# Editing a helical minibinder against a Vibrio outer membrane protein

Our target was an outer membrane protein from Vibrio, or possibly one domain of it. The site lay mostly across its beta strands, a broad surface of nonpolar side chains with charged residues and a few loops alongside. All the structures and binding outcomes here were computed rather than measured.

The target sequence: MKNRVFAALFSSSIALFTFPSFAESGFEVTAIADAWVAKTDYKHDADVILSSDRDTKFTGSLALKHDISYVPDFRIRFSPVEMEYISFNKTDFTFYYDLIEHELLHFDAGLTLSQYSSGVYSNPVDPTQDFSKLLFSWYANAAITVPDTNLDIIGEFDFGNSDGDKTADVTAGMRYRFELDKADVAIRAGYRVMDYRFNLFSGPSDTYLTHGAFVGLEVGF

The starting binder: NRRMRRDGDFFFDVAMDFFFRIIFSILRVIRRLRRNGGSSDDRERFERRIFYELIREILEGFAEFMRAFERYEREIEREIERRR

Modelled complex:
Amino acid sequence: MKNRVFAALFSSSIALFTFPSFAESGFEVTAIADAWVAKTDYKHDADVILSSDRDTKFTGSLALKHDISYVPDFRIRFSPVEMEYISFNKTDFTFYYDLIEHELLHFDAGLTLSQYSSGVYSNPVDPTQDFSKLLFSWYANAAITVPDTNLDIIGEFDFGNSDGDKTADVTAGMRYRFELDKADVAIRAGYRVMDYRFNLFSGPSDTYLTHGAFVGLEVGF
Amino acid sequence: NRRMRRDGDFFFDVAMDFFFRIIFSILRVIRRLRRNGGSSDDRERFERRIFYELIREILEGFAEFMRAFERYEREIEREIERRR
């Protein structure tokens, strides 16, 4: 009996997109705010390495899910990376689909356009330079629920490799959900790593790595 | 200047390996769920076992990702100390 109900609910998740009225099925909005204690490392071959002190960055995102057929869901994410040796504001525009919706497993995939604005970098190999870039990345997001708990293992990935620019932006961690009457609230914690090589760097293998632990809050409406 | 690719692309490769490990683990779970569609009364127990196995695989992958990152961090710290 219960297994048939779960299977029917799982199998019927696609059918919900066609019957609920536009207003009643509505839209789901998820807001995330993280405090990210990060530092930036610069590597030029094996010769010269710079490392910043840790600094706390506030990052956030908004995601809109809807049940309109064939139209992707949307996320916008803001990540200010104002660090010693490199600074920029990263705005991510993500278009994605829910590819797997299971009680214990959510998987989304799509693409991200990342705008790096107000960029400045300086290192022993390159003179101080301003920059701005718009880059393409492949996006994936997974959440796996530990059975019979409100604890999720979460992972979020953006990978780009085009025109001499190679980037990875990876978040991995855990999320604990609180069952509240009026909103879905969760606390999240984990580790985020940005690894980036821009085609304007002098060394062909030069990279910046911005990384650190985060704690944050997720609220769904 | 012998293994320049190693220094420049190390974390990207580690991150991609972790990502594909997750993808292949998920694909295996989907295949196993599709094959076992005959018994509805025991389906919940079967699905719970499969998801515990998935979690174990993901945690093992995450642990390897973190170990690779910790090795990378130690290399950077040693190189910074050499320059002082």

Each variant was made from the baseline, the best design up to that point. Edits always refer to the binder.

## 1. R5L+F62Y+F69Y

In the starting binder, R5 had no steady partner, F62 rested on target A172, and F69 lay against target Y191, V193 and H211. Predicted affinity increased greatly, and all three edits entered the baseline.

L5 now reached target A46 and I49, Y62 stayed on target A172, and Y69 met target V193 and L209. Leucine plausibly suited that small nonpolar patch, though its effect could not be separated from the tyrosines'.

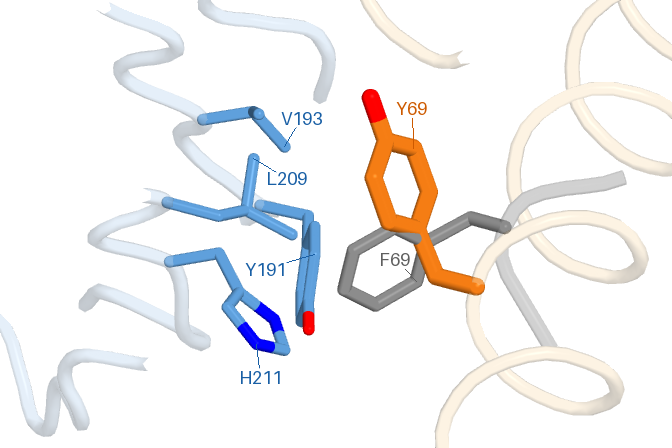
F69Y with the old side chain in gray, the new one in orange, and target Y191, V193, L209 and H211 in blue. In every panel, a dashed line is a polar contact in that particular model; a bond that most other predictions lack is treated as absent in the text.

## 2. E47Q

Binder E47, in helix 3, had no consistent contact with the target. Changing its acid to an amide sharply decreased predicted affinity, so the baseline stood.

Q47 only grazed target H102. Elsewhere, binder Y69 gained a hydrogen bond to target H211, while binder F18 and F65 lost target V170. The local contacts did not explain so large a drop.

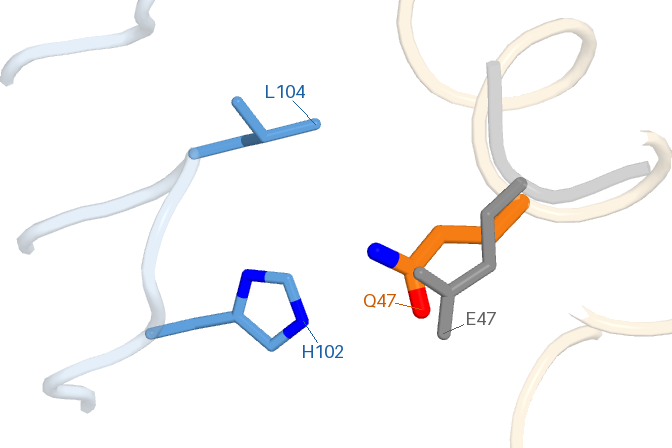
E47Q beside target H102 and L104.

## 3. D9W+M66W+Y69F

Binder D9 formed salt bridges with target K166 and R197, M66 touched target Y191, and Y69 touched target V193 and L209. The result was a large decrease in predicted affinity, and the edits were dropped.

The binder shifted, and its L5 left target A46 and I49. All three new rings found contacts, but W9 could not form salt bridges. Losing that charge pairing was one plausible cost.

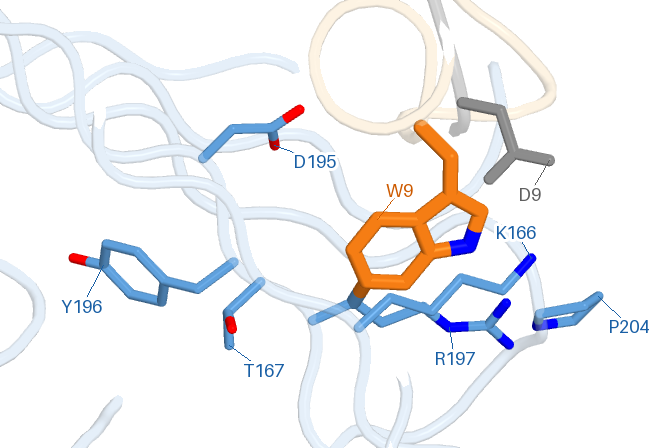
D9W among target K166, Y196 and R197.

## 4. F11H+F51H+L59I

Here binder F11 lay on target D195 and L209, F51 on target H102, L104 and L105, and L59 on target I153. Predicted affinity decreased steeply, leaving the baseline in place.

The variant could not be placed reliably, so there were no new contacts to read. Two polar histidines may have been a poor match for leucine-bearing surfaces.

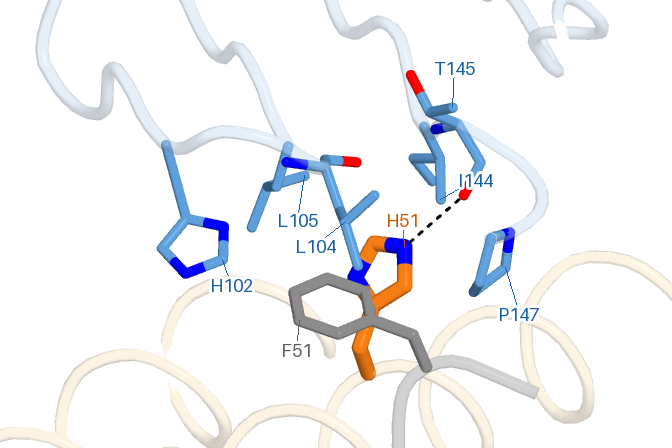
F51H near target H102, L104 and L105.

## 5. F12Q+I22T+E47I

Binder F12, in helix 2, sat against target F159, K166, T167 and A168. I22 touched target F157, and binder E47 had no regular partner. This variant was set aside after a large decrease in predicted affinity.

No dependable binding arrangement emerged. Glutamine and threonine probably offered too little nonpolar surface to the target's rings.

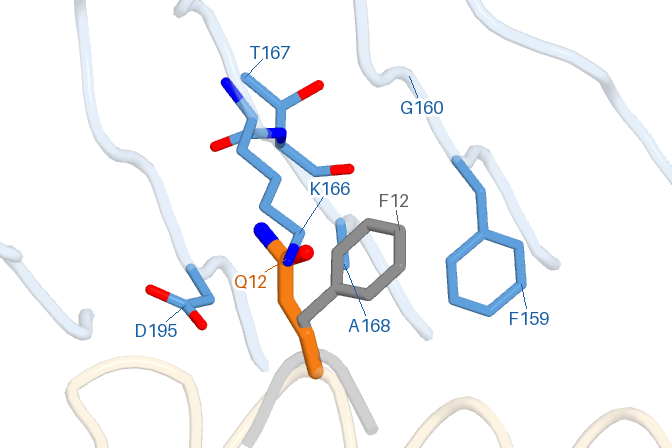
F12Q with target F159, K166, T167 and A168.

## 6. F18L+R48Y+Y72R

Binder F18 covered target F157, V170 and A172, R48 paired with target D148, and Y72 leaned on target D41 and L209. Predicted affinity decreased markedly, and nothing was kept.

The binder's position was uncertain. Losing a salt bridge and two existing aromatic contacts could all have contributed.

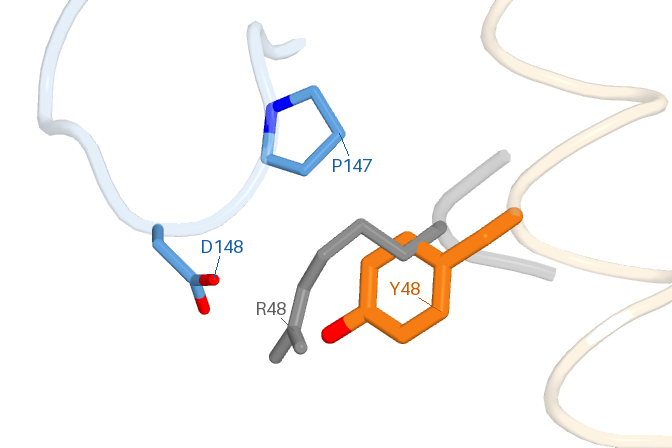
R48Y next to target P147 and D148.

## 7. F11L+I26F+E79D

Binder F11 contacted target D195 and L209, I26 met target L105, and E79 reached target I49. Together the edits greatly decreased predicted affinity, and the baseline remained.

Without a trustworthy structure, the cause stayed open. Each edit preserved nonpolar character or charge, which suggested that size and shape mattered too.

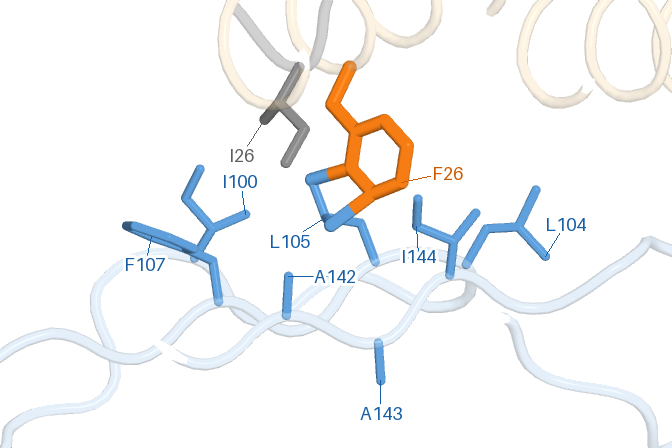
I26F among target I100, L105 and F107.

## 8. F12Y+F19G+M66P

Binder F12 lay by target F159 and A168, F19 spanned target A140, F157 and F159, and M66 touched target Y191. A severe decrease in predicted affinity ruled this variant out.

It had no convincing placement. Glycine removed a whole ring, and both glycine and proline tend to destabilize helices, making those edits the likelier causes.

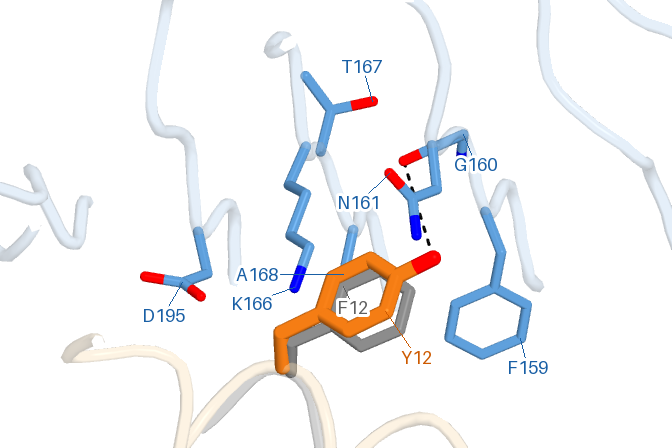
F12Y beside target F159, K166 and A168.

## 9. F19R+I55V+Y72V

Binder F19 faced target F157 and F159, I55 nestled against target I144, V146 and I153, and Y72 met target D41 and L209. Predicted affinity decreased heavily, and the baseline held.

The complex was too uncertain to interpret. Arginine may have been costly to bury, while the two valines offered less surface for packing.

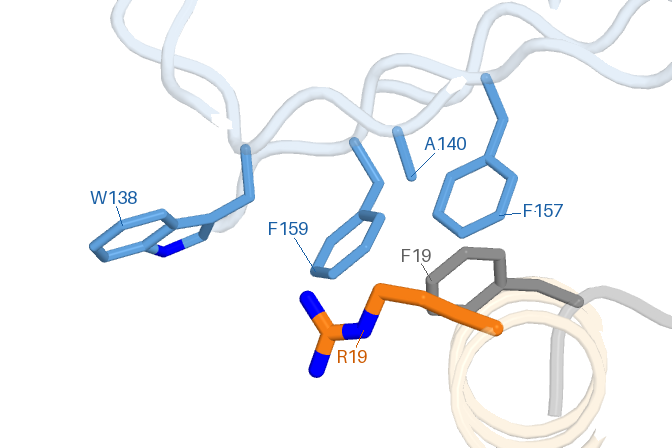
F19R with target W138, A140, F157 and F159.

## 10. F12R+F18L+F19I

These three binder rings in helix 2 together covered target F157, F159 and their neighbors. Replacing them brought a large decrease in predicted affinity, so the rings stayed.

No reliable binding mode was found. The result was consistent with a need for aromatic side chains here, without singling out one position.

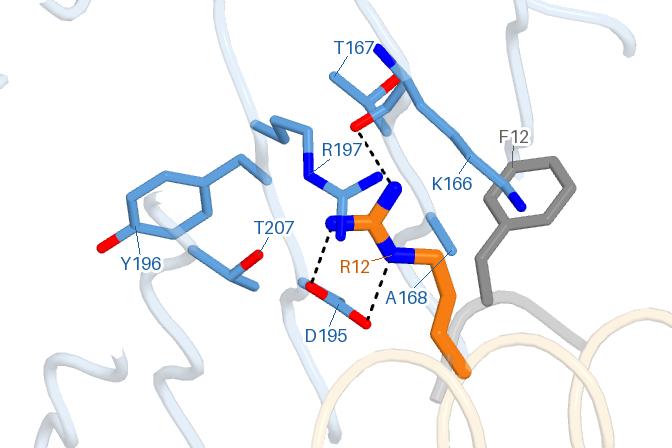
F12R near target K166, D195 and R197.

## 11. I23A+I58L+Y62H

Binder I23 touched target F107, I58 brushed target I144 and I153, and Y62 rested on target A172. Predicted affinity decreased sharply, and the variant was discarded.

Its contacts could not be assigned with confidence. Alanine and histidine may have left the nonpolar strands less well covered.

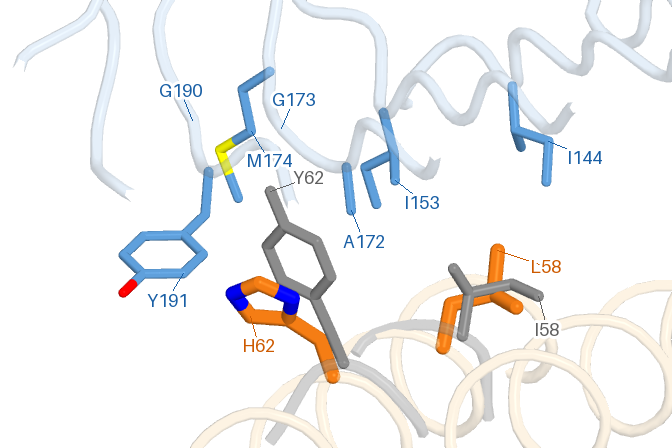
Y62H+I58L with target I144, I153 and A172.

## 12. F12Y

Binder F12 contacted target F159, K166, T167 and A168, with a backbone hydrogen bond to target D195. Adding a hydroxyl to its ring increased predicted affinity, and Y12 joined the baseline.

Y12 kept the same packing partners, though that hydrogen bond was not seen. Elsewhere, binder L5 and Y62 gained hydrogen bonds to target K43 and I154, respectively. Tyrosine perhaps suited this partly polar spot while preserving the ring. The result also pointed to F19G, M66P or both as the trouble in variant 8.

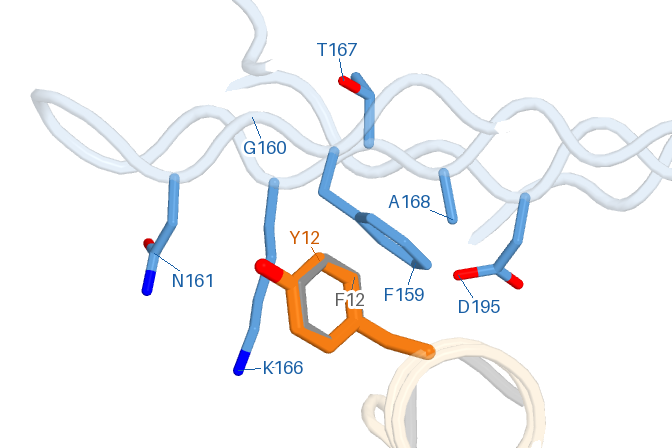
F12Y among target F159, K166, T167, A168 and D195.

## 13. R83Q

Near the binder's C terminus, R83 made hydrogen bonds to the backbone of target A46 and D47. Predicted affinity was essentially unchanged, and the baseline kept arginine.

Q83 still bonded to the backbone of target D47, suggesting that the positive charge was dispensable.

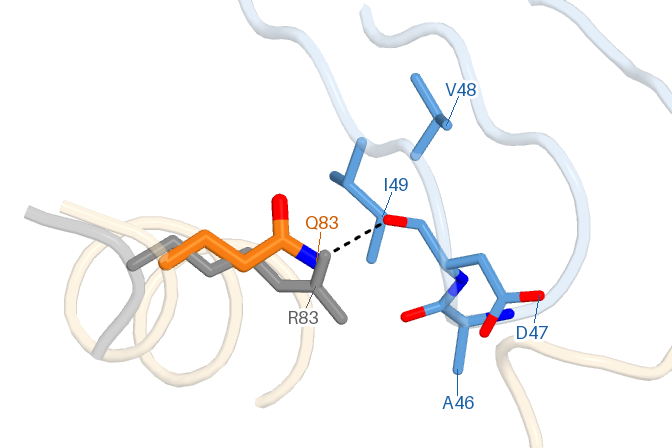
R83Q alongside target A46, D47, V48 and I49.

## 14. L5N+Y12N+Y72W

Binder L5 lay on target A46 and I49, Y12 on the patch around target F159, and Y72 on target K43 and L209. Predicted affinity decreased greatly, and none of the edits went forward.

The binder had no well-defined position. Like glutamine and arginine earlier, asparagine removed the ring at binder position 12, although other edits accompanied that loss every time.

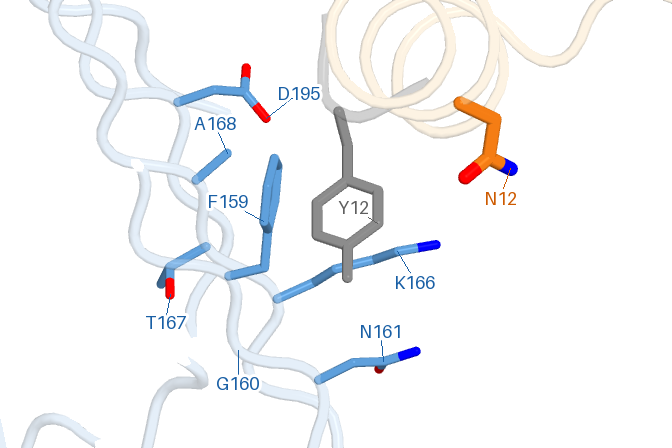
Y12N near target F159, K166 and A168, with the variant laid onto the earlier design's pose.

## 15. F51H

Binder F51 sat against target H102, L104 and L105. With histidine there, predicted affinity stayed about level, and F51 was retained.

H51 touched target L104 and P147 and made a hydrogen bond to the backbone of target T145, which may have offset the lost packing. Although the baseline had since changed, this made F11H and L59I the stronger suspects in variant 4.

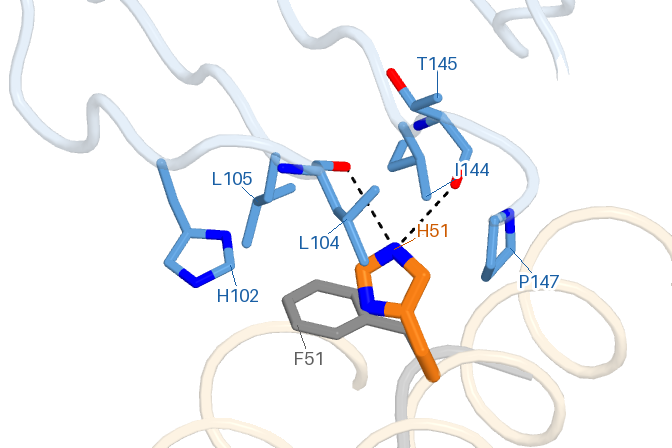
F51H with target L104, T145 and P147.

## 16. R2K+Y62L+Y69F

Binder R2 skimmed target A46 and D47. Y62 made hydrogen bonds to the backbone of target I154 and G173, and Y69 to target Y191 and H211. A large decrease in predicted affinity left the baseline as it was.

K2 had no steady partner, L62 moved to target G155 and F157, and F69 lay on target Y191, V193 and H211. Losing both tyrosine hydroxyls was a plausible cause, but neither was tested alone.

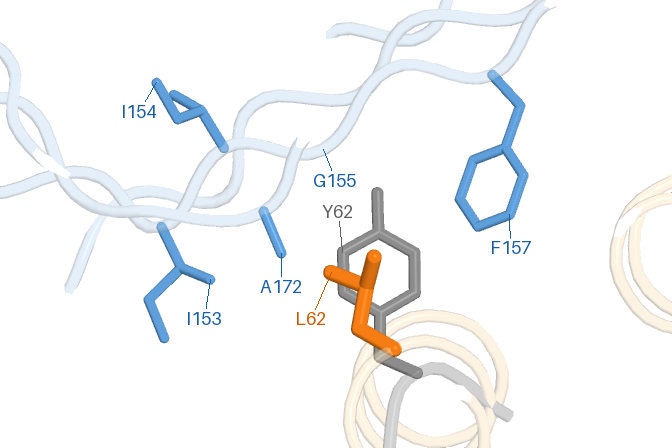
Y62L near target I154, G155, F157 and A172, with the old binder laid onto the new pose.

## 17. G8P+A15D+I30V

Binder G8, in the loop before helix 2, lightly touched target K43, R197, S205 and T207. A15 met target F159, and I30 met target I100. Predicted affinity increased, and all three edits were carried forward.

P8 settled on target R197, while V30 only grazed target I100 and L105. D15 contacted target F159, A168 and V170, close to the like charge of target D195. Proline may have stiffened the loop, but the contacts did not readily explain the gain, and no single edit could be credited.

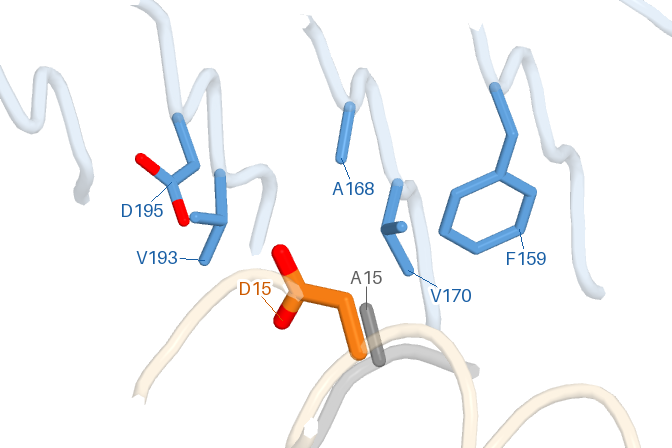
A15D among target F159, A168, V170 and D195.

## What the predictions favored

Variant 17 was the best design overall. It carried R5L+G8P+F12Y+A15D+I30V+F62Y+F69Y, with a confidently modelled interface and a large increase in predicted affinity over the start.

Its sequence: NRRMLRDPDFFYDVDMDFFFRIIFSILRVVRRLRRNGGSSDDRERFERRIFYELIREILEGYAEFMRAYERYEREIEREIERRR

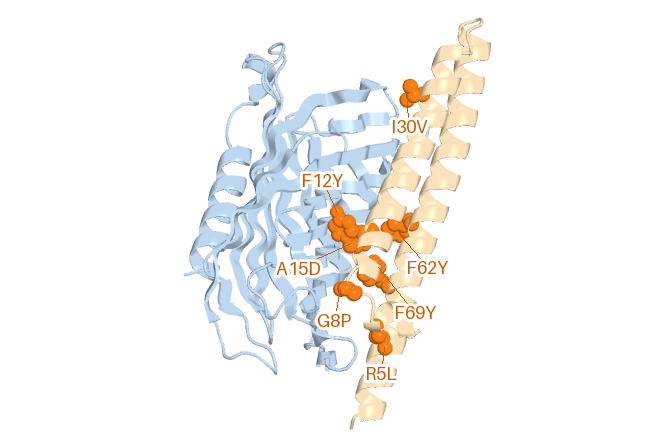
The whole final complex, with the target in pale blue, the binder in pale orange and the side chains that differ from the start as orange spheres.

So what did this target want? The predictions favored two helices laying aromatic and aliphatic side chains across its strands. In helix 2, binder Y12, F18 and F19 covered the region around target F157 and F159, with tyrosine at position 12 the only individually demonstrated gain. In helix 3, binder L54, I55 and L59 covered the patch around target I144 and I153, while binder Y62, F65, Y69 and Y72 extended the interface over target A172, V193 and L209. Tyrosines at binder positions 62 and 69 were favored, though only on the evidence of combined edits.

Around that core, the favored binders had leucine at position 5 against target I49, aspartate at 9 facing target K166 and R197, and arginine at 48 facing target D148. Glutamate was strongly preferred to glutamine at binder position 47, whereas positions 51 and 83 tolerated histidine and glutamine, respectively. The predictions argued against combinations that stripped the central rings, removed salt bridges, or put glycine or proline inside a helix.